The target was a DUF35 domain-containing protein from Burkholderiales.

Target sequence: MTANDGETQEWQKCAHCGRAIPAMPRYPRAICDVCCALLTDASGRRVAFVNEDAFGGLTGFYVGTEPPEPYLLHECFIGAAVFHAQEGRFGGVVVQADLP

Starting antibody Fv, with heavy (HC) and light (LC) chains each numbered sequentially: VH: DVQLVESGGGLVQPGGSRKLSCAASGFTFSDYDMHWVRQAPEKGLEWVAYILFTGSEKYYADTVKGRFTISRDNPKNTLFLQMTSLRSEDTAMYYCARENEDERYDDDWLDVWGAGTTVTVSS VL: DIQLTQSPASLAVSLGQRVTISCRASESLGSLNIYKLQWYQQKPGQPPKLLIYAASNLESGVPARFSGSGSGTDFSLNIHPVEEDDIAMYFCQQSKRGTETFGGGTKLEIK

Predicted starting complex, target first:
């Protein structure tokens, strides 16, 4: 083997569980996909977020509802911990822990 | 006081190159995303480029992609715009601008602007 | 790219009147009640100055006679009462998704 292309993967920790995730300097408090699967509204109902390009943004819904019941807030929870869902600057879903 | 000062403008021939500088002071430069915005004579504002506070991510308007390069030297508190293959339509006042840092919202409004530096591409 | 259409392109009003400047986007500028739409003022010979961020939030130090409103694709800047110091160009700007674009501008004059 010849050339080393010199790529390195930078890592950060999930802001909730501490699992290693790829570094996102713009989103230093991002949480991992496992923690995203635990998100709830304020009352403890499970919620999830997707990016839907047709309407230019983040769409939230209650998990397990048919048809999907919309969740219209970006604030979300794991127990007492507070997070905010947002559209990533260049698309996708990012959930961050609130600043202390 | 928070200040941005552009320099490096001037007259250049079509196809030529020019490197603009923006000196920052009065704030922790390495904490802020930065932008270049231009304004052709008697025209509106056109966003040109963006750079993340670390320098690791960069984005460009389609009109300049492949010709312009944004960069930063955080130890020297300086933002740069390297322009190549200049065209007459690149003639404008070039502003550097600081993106706001607000923990409630994604940081993407421009709260501090420099006075600008003019680039003139003669035909 | 998201196109922003401002109207009117120019207007002249008397001191003390209300001004409404419109900005329409080619697609929605946000969701969950957060809209990535800003308003800037540019006086002659000066760089732009931020007035309103996220559709309706007044930047620190901006007089309360400025206000922003709107959602989805339709946004407005209101000035009431108009004062002599308000002679300027006004630009809307979207900051959704990667690229930022500005409206074409609105020139405000006092008659």
């Amino acid at each position: 083997m010849t050339a080393n292309d010199g790529e390195t993967q930078e890592w950060q920790k999930c802001a909730h569980c501490g699992r290693a995730i790829p570094a996102m300097p713009r989103y230093p408090r991002a949480i991992c996909d496992v923690c995203c699967a635990l998100l709830t509204d304020a009352s403890g109902r499970r919620v999830a977020f997707v990016n839907e390009d047709a309407f230019g943004g983040l769409t939230g819904f209650y998990v397990g509802t048919e048809p999907p019941e919309p969740y219209l807030l970006h604030e979300c929870f794991i127990g007492a911990a507070v997070f905010h869902a947002q559209e990533g600057r260049f698309g996708g879903v990012v959930v961050q822990a609130d600043l202390p | 006081d928070v200040q941005l000062v552009e320099s490096g403008g001037g007259l250049v021939q079509p196809g030529g190159s020019r490197k603009l500088s923006c000196a920052a002071s009065g704030f922790t430069f390495s904490d802020y995303d930065m932008h270049w915005v231009r304004q052709a004579p008697e025209k509106g504002l056109e966003w040109v480029a963006y750079i993340l506070f670390t320098g690791s991510e960069k984005y460009y308007a389609d009109t300049v992609k492949g010709r312009f390069t944004i960069s930063r030297d955080n130890p020297k508190n300086t933002l740069f715009l390297q322009m190549t293959s200049l065209r007459s339509e690149d003639t404008a006042m070039y502003y550097c601008a600081r993106e706001n840092e607000d923990e409630r919202y994604d940081d993407d409004w421009l709260d501090v602007w420099g006075a600008g530096t003019t680039v003139t591409v003669s035909s | 790219d998201i196109q922003l259409t401002q109207s009117p392109a120019s207007l002249a009003v008397s001191l003390g009147q209300r001004v409404t400047i419109s900005c329409r986007a080619s697609e929605s500028l946000g969701s969950l009640n957060i809209y990535k739409l800003q308003w800037y003022q540019q006086k002659p010979g000066q760089p732009p100055k931020l007035l309103i961020y996220a559709a309706s939030n007044l930047e620190s130090g901006v007089p309360a006679r400025f206000s922003g409103s709107g959602s989805g694709t339709d946004f407005s800047l209101n000035i009431h009462p108009v004062e002599e110091d308000d002679i300027a160009m006004y630009f809307c700007q979207q900051s959704k998704r990667g690229t930022e674009t500005f409206g074409g501008g609105t020139k405000l004059e006092i008659k």

All structures and binding outcomes below are computational predictions, and none was measured.

Trial 1 combined HC L52Q and HC Y59F and gave a predicted loss. In the parent sequence, HC Leu52 lay against the target's Pro25 and Arg26, while HC Tyr59 rested on its Phe90. The variant could not be placed reliably, so its contacts were unknown. Glutamine may have suited the proline ring less well than leucine did, but the loss could not be separated from the removal of the tyrosine hydroxyl.

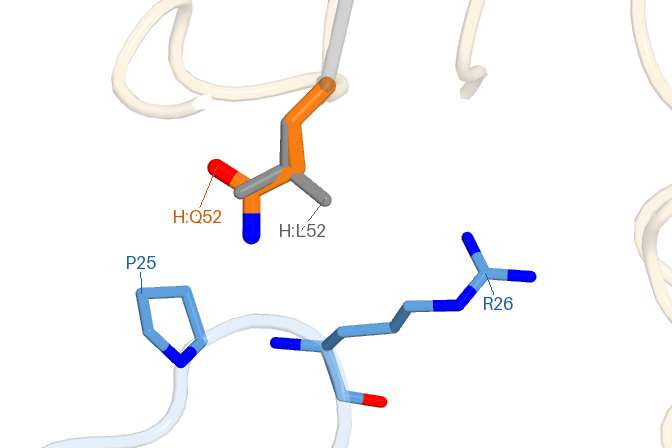
HC L52Q laid onto the parent's pose near target Pro25 and Arg26, with the old side chain gray, the new one orange and target residues blue. Each close-up shows one of several predicted models, with close polar atoms joined by dashes; the discussion ignores those that don't recur across predictions.

In trial 2, LC R97K scored level with the parent sequence. This CDR-L3 arginine had hydrogen-bonded to target Asn51 and formed salt bridges with Asp53 and Glu87. Lysine kept the positive charge and reached only Asp53, suggesting that the wider network was dispensable. The mutation was not kept.

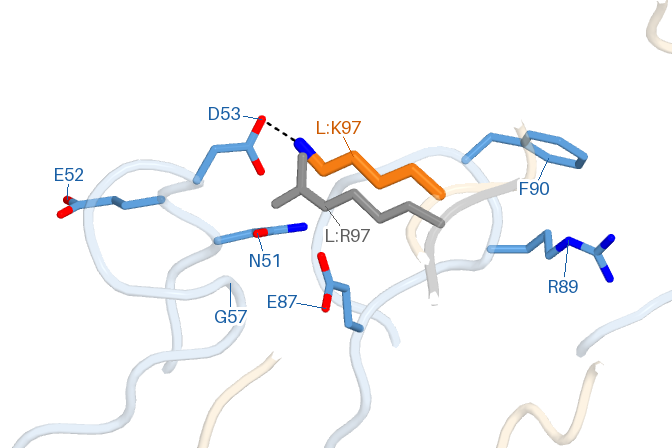
LC R97K with target Asn51, Asp53 and Glu87.

Trial 3 tested LC R97H, and predicted binding was again essentially unchanged. Histidine gave up the salt bridges and lay against target Phe55, while LC Leu32 picked up a contact with target Thr59. The position apparently did not need a positive charge, although arginine stayed for the time being.

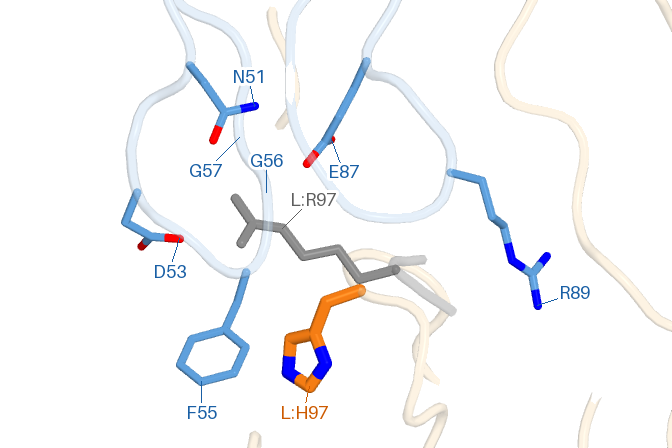
LC R97H with target Asp53, Phe55 and Glu87.

Trial 4 paired HC Y50S with LC S28A, producing a poorer predicted binder. HC Tyr50 had hydrogen-bonded to target Arg26 and leaned against Arg89, whereas LC Ser28 had only grazed target Phe55. The variant's pose was uncertain. Losing the tyrosine's reach and aromatic surface seemed the likelier cause, though neither mutation was tested alone.

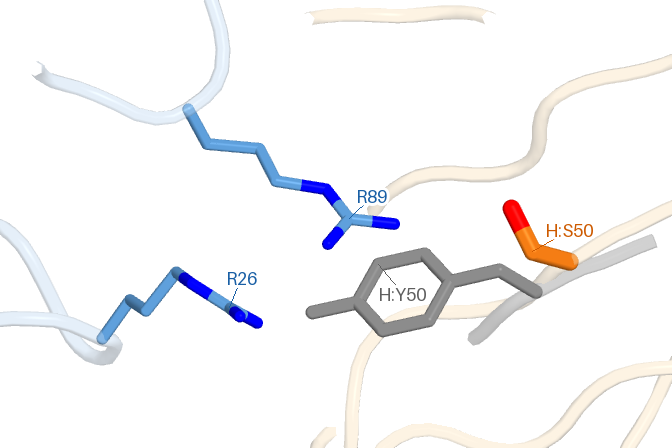
HC Y50S with target Arg26 and Arg89.

HC D106S, in trial 5, made no appreciable difference to predicted binding and was set aside. The CDR-H3 aspartate had formed a salt bridge with target Arg26, which serine could not reproduce. No dependable pose emerged, but the outcome hinted that this charge was expendable, perhaps because HC Asp33 and Glu99 also paired with that arginine in the parent.

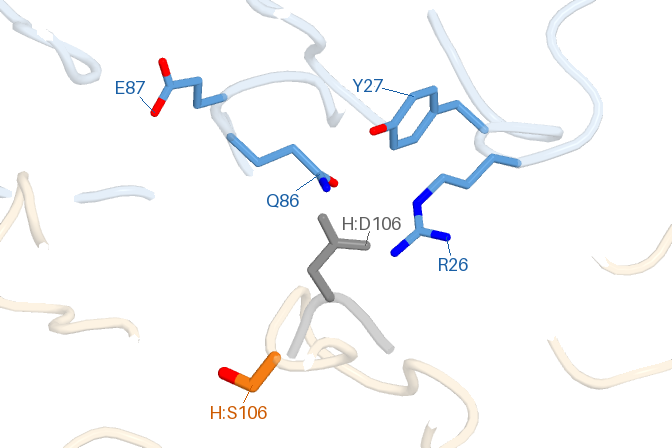
HC D106S with target Arg26, Tyr27, Gln86 and Glu87.

With HC E103Y and LC L32A, trial 6 scored below the parent sequence. HC Glu103 had been in only marginal contact with target Leu99, but LC Leu32 had nestled among the target's Leu58, Leu72, Leu73 and His74. Alanine would leave much of that largely hydrophobic patch uncovered. This explanation remained tentative, since the variant had no reliable pose and carried both mutations.

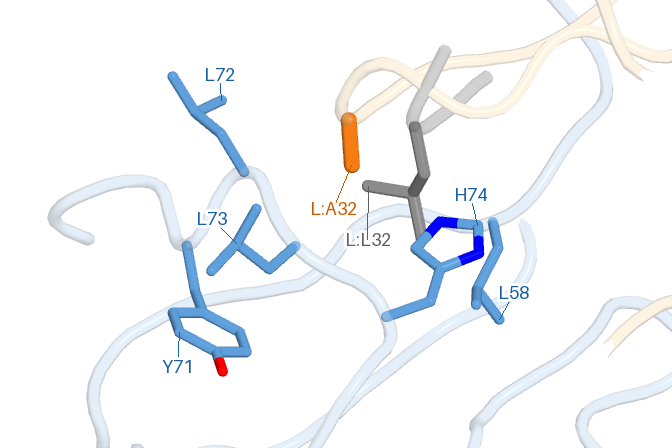
LC L32A with target Leu58, Leu72, Leu73 and His74.

Trial 7 introduced HC E57L, with a neutral predicted outcome. The glutamate had sat at the edge of the interface, just brushing target Pro25. Where the leucine lay could not be established, and nothing suggested that extra hydrophobic surface helped there. The starting design remained the parent sequence.

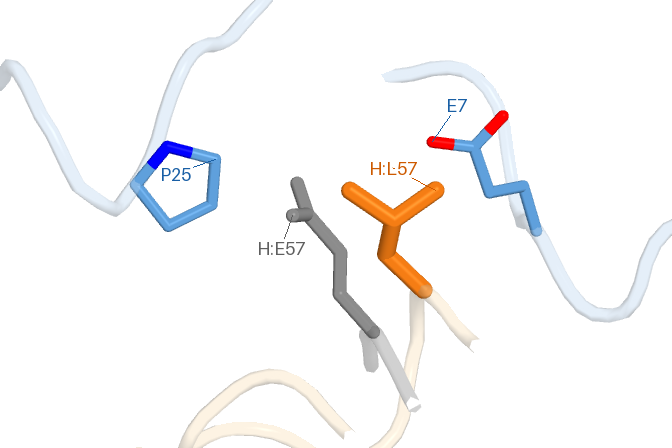
HC E57L with target Glu7 and Pro25.

Trial 8 brought together HC D108V and LC S31G for a predicted gain. HC Asp108 had scarcely reached target Arg89, whereas valine settled against it. LC Gly31 lost the serine's hydrogen bond to the backbone of target Leu58 and made only light contact nearby.

The rest of CDR-H3 also engaged differently. HC Glu101 gained a salt bridge with target Arg26, HC Glu103 a backbone hydrogen bond to target Gln86, and HC Tyr105 a contact with target His74. These apparently outweighed the lost contacts of HC Tyr50 with Arg89, HC Asp107 with Arg26 and LC Arg97 with Glu87. Neither mutation could be credited alone, and both entered the parent sequence.

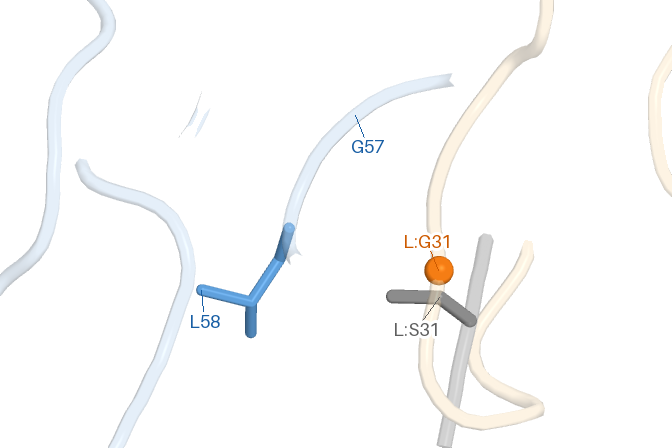
LC S31G with target Gly57 and Leu58.

Trial 9 combined HC R104Y with the reversion HC V108D and scored below the new parent. HC Arg104 had only skimmed target His84 and Gln86, while tyrosine lay against His84 and Asp98. The restored aspartate formed a salt bridge with target Arg89, and HC Tyr50 regained its contact with that residue. However, the recently acquired bonds from HC Glu101 and Glu103 disappeared, so the local additions may have come at the expense of the loop's overall fit.

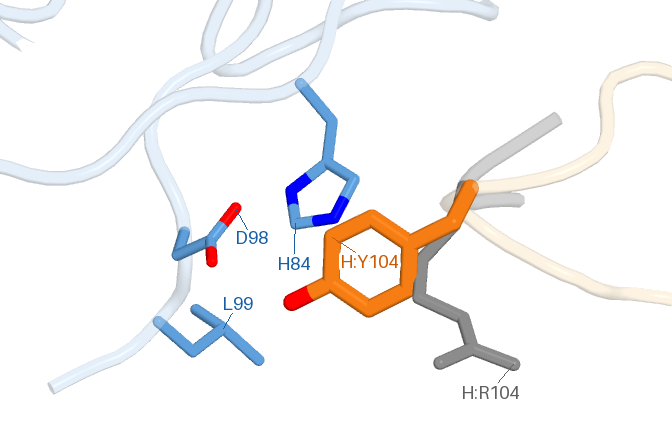
HC R104Y with target His84, Asp98 and Leu99.

In trial 10, HC T54D accompanied the same HC V108D reversion, and the result was a predicted loss. HC position 54 stayed at the fringe of target Pro25, and the aspartate at 108 hardly met target Arg89. HC Tyr50 left target Phe90 for Arg26 and Arg89, and LC Arg97 recovered its salt bridge with Glu87. The bonds from HC Glu101 and Glu103 vanished again. That recurrence suggested that valine supported a favorable CDR-H3 arrangement, although the reversion was never tested by itself.

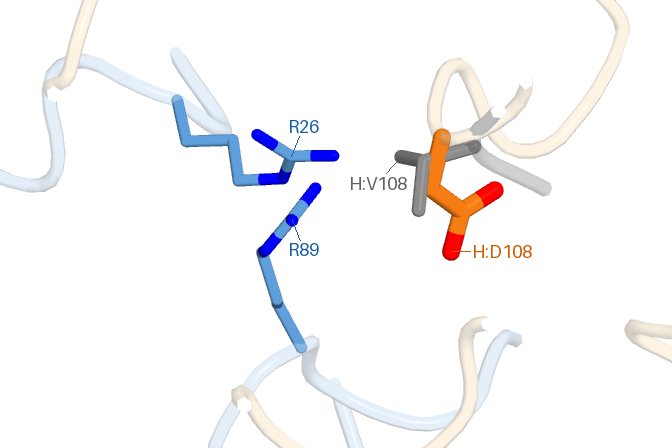
HC V108D with target Arg26 and Arg89.

Trial 11, with HC F53I and HC D106Q, gave a large predicted loss. HC Phe53 had covered target Pro25. In this parent, HC Asp106 had a salt bridge to target Arg26 and hydrogen bonds to Tyr27 and the backbone of Arg89. The variant yielded no trustworthy pose. Either removing the ring beside the proline or fitting a longer side chain at 106 could have been responsible.

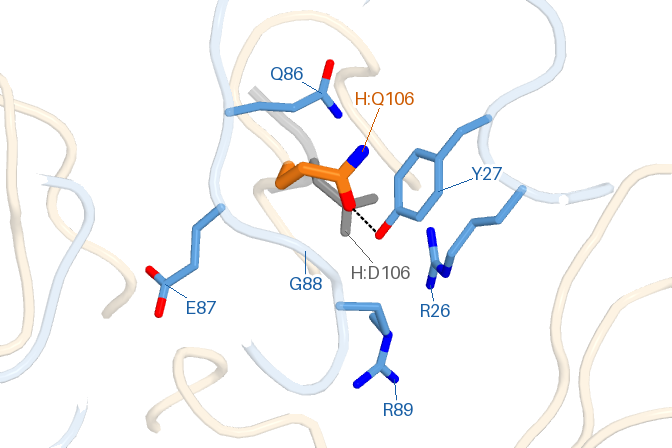
HC D106Q with target Arg26, Tyr27 and Arg89.

Trial 12 tested HC D106G alone and produced a better predicted binder. Glycine surrendered the aspartate's whole network and only grazed target Gln86, while HC Tyr50 regained its hydrogen bond to target Arg26. The contacts did not readily explain the gain. Glycine may have relieved crowding or backbone strain, or spared the cost of burying a charge, which would also fit the tolerance of serine and the decline of the glutamine-containing variant. The mutation was carried forward.

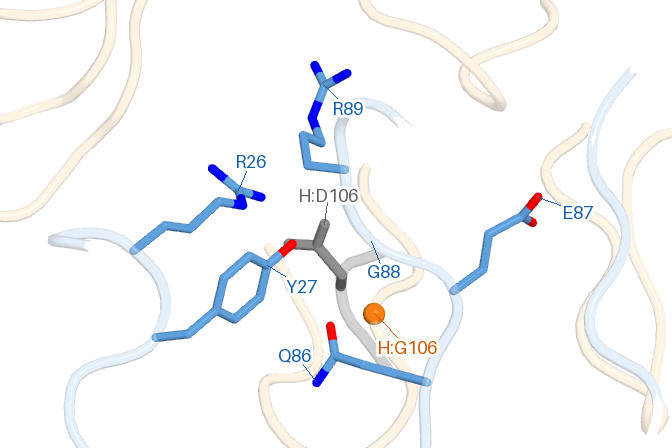
HC D106G with target Arg26, Tyr27, Gln86 and Arg89.

HC L52K, in trial 13, scored far below the parent sequence. Leucine had provided a nonpolar surface against target Pro25 and Arg26. The variant's placement was unreliable, but lysine would plausibly weaken that packing and bring a positive charge close to the arginine. With no second mutation involved, the trial showed that this position itself was sensitive.

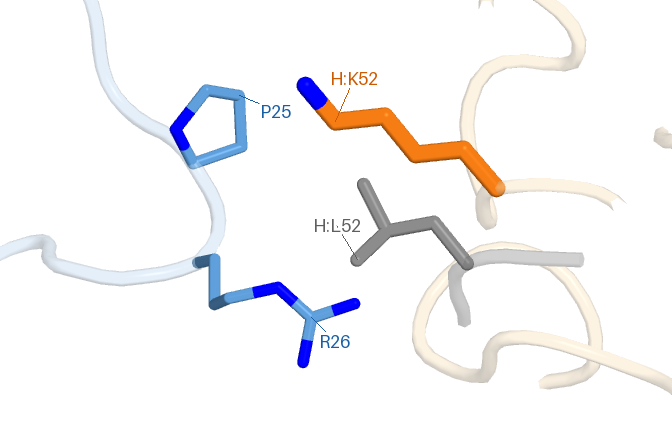
HC L52K with target Pro25 and Arg26.

Trial 14 made the mutation LC L32W, and a predicted loss followed. Leucine had fitted against target Phe49, Leu58, Leu72 and His74, with a backbone hydrogen bond to His74. Tryptophan touched the same residues and extended to Thr59 and Gly60, but that hydrogen bond was absent, as was one from LC Lys96 to the backbone of target Gly56. The larger ring may have pushed the light-chain loops out of position despite covering more surface.

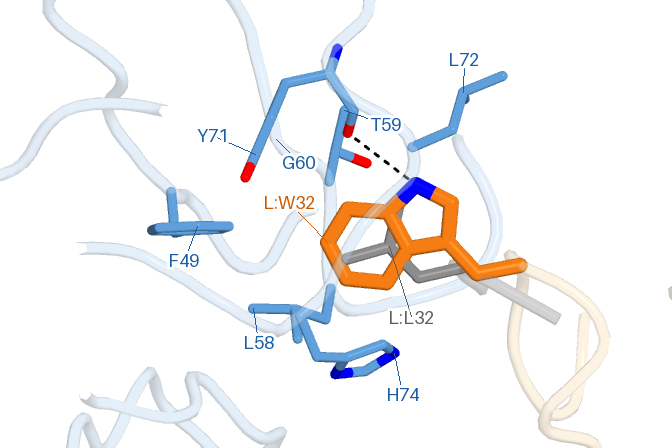
LC L32W with target Phe49, Leu58, Thr59, Gly60, Leu72 and His74.

Trial 15 joined HC L52I to LC L32Q and yielded a poorer predicted binder. Isoleucine lost leucine's contact with target Pro25 and scarcely reached Arg26, although HC Phe53 now lay against that arginine. Glutamine retained only target Leu72 from the hydrophobic patch, and LC Lys96 again lost its bond to Gly56. The blame could not be divided, but both changes were consistent with a preference for leucine's shape and nonpolar character.

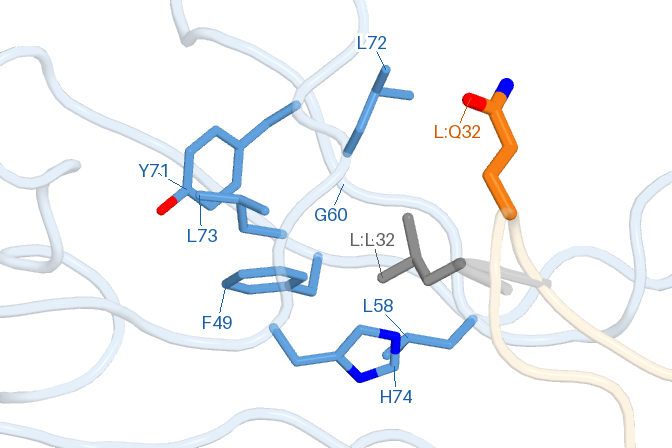
LC L32Q with target Phe49, Leu58, Leu72 and His74.

In trial 16, HC F53H together with LC R97G gave a predicted gain. Histidine kept a flat ring against target Pro25. LC Arg97 had by then retained only a slight contact with target Arg89, whereas glycine made a backbone hydrogen bond to it. LC Glu27 and Ser28 also reached target Ala54, the serine through a backbone-to-backbone hydrogen bond, and LC Lys96 switched from the backbone of target Gly56 to that of Asp53. Removing the long side chain may have let the light chain settle closer, though the histidine's share was unknown. Both mutations were kept.

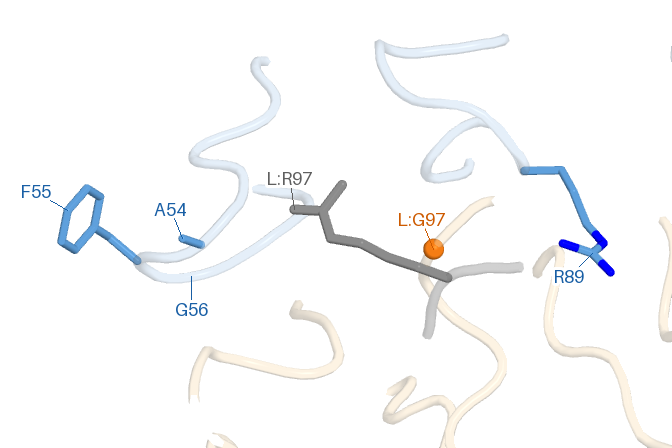
LC R97G with target Ala54, Phe55, Gly56 and Arg89.

That variant was the best overall, carrying HC F53H, D106G and D108V with LC S31G and R97G. It was a far better predicted binder than the starting design, and its interface was modelled with moderate confidence.

Final sequence: VH: DVQLVESGGGLVQPGGSRKLSCAASGFTFSDYDMHWVRQAPEKGLEWVAYILHTGSEKYYADTVKGRFTISRDNPKNTLFLQMTSLRSEDTAMYYCARENEDERYGDVWLDVWGAGTTVTVSS VL: DIQLTQSPASLAVSLGQRVTISCRASESLGGLNIYKLQWYQQKPGQPPKLLIYAASNLESGVPARFSGSGSGTDFSLNIHPVEEDDIAMYFCQQSKGGTETFGGGTKLEIK

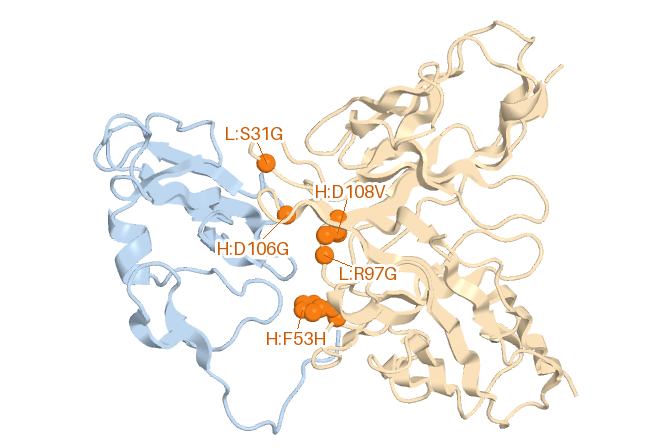
The final complex, with the target pale blue, the binder pale orange and the side chains that differ from the start shown as orange spheres.

The predictions favored a binder that surrounded the target's Arg26 and Arg89 with acidic side chains, supplied by HC Asp33, Glu99 and Glu101 and LC Glu100. Around them, the preferred design had tyrosines at HC 50 and 59 against target Phe90, and leucine at HC 52 with a flat ring at HC 53 against target Pro25. HC Glu103 and Tyr105 extended the interface to target Arg29, His74 and His84. On the light chain, leucine at 32 best suited the patch formed by target Phe49, Leu58, Leu72 and His74, while Lys96 paired with target Glu87.

More charge pairs were not always better in the predictions, which favored glycine at HC 106 and, as parts of paired mutations, valine at HC 108 and glycine at LC 31 and 97. The clearest things to avoid were a positive charge at HC 52 and a bulky ring at LC 32. Less directly, the predictions argued against any other replacement tried for those leucines, against shrinking HC Tyr50, and against restoring aspartate at HC 108.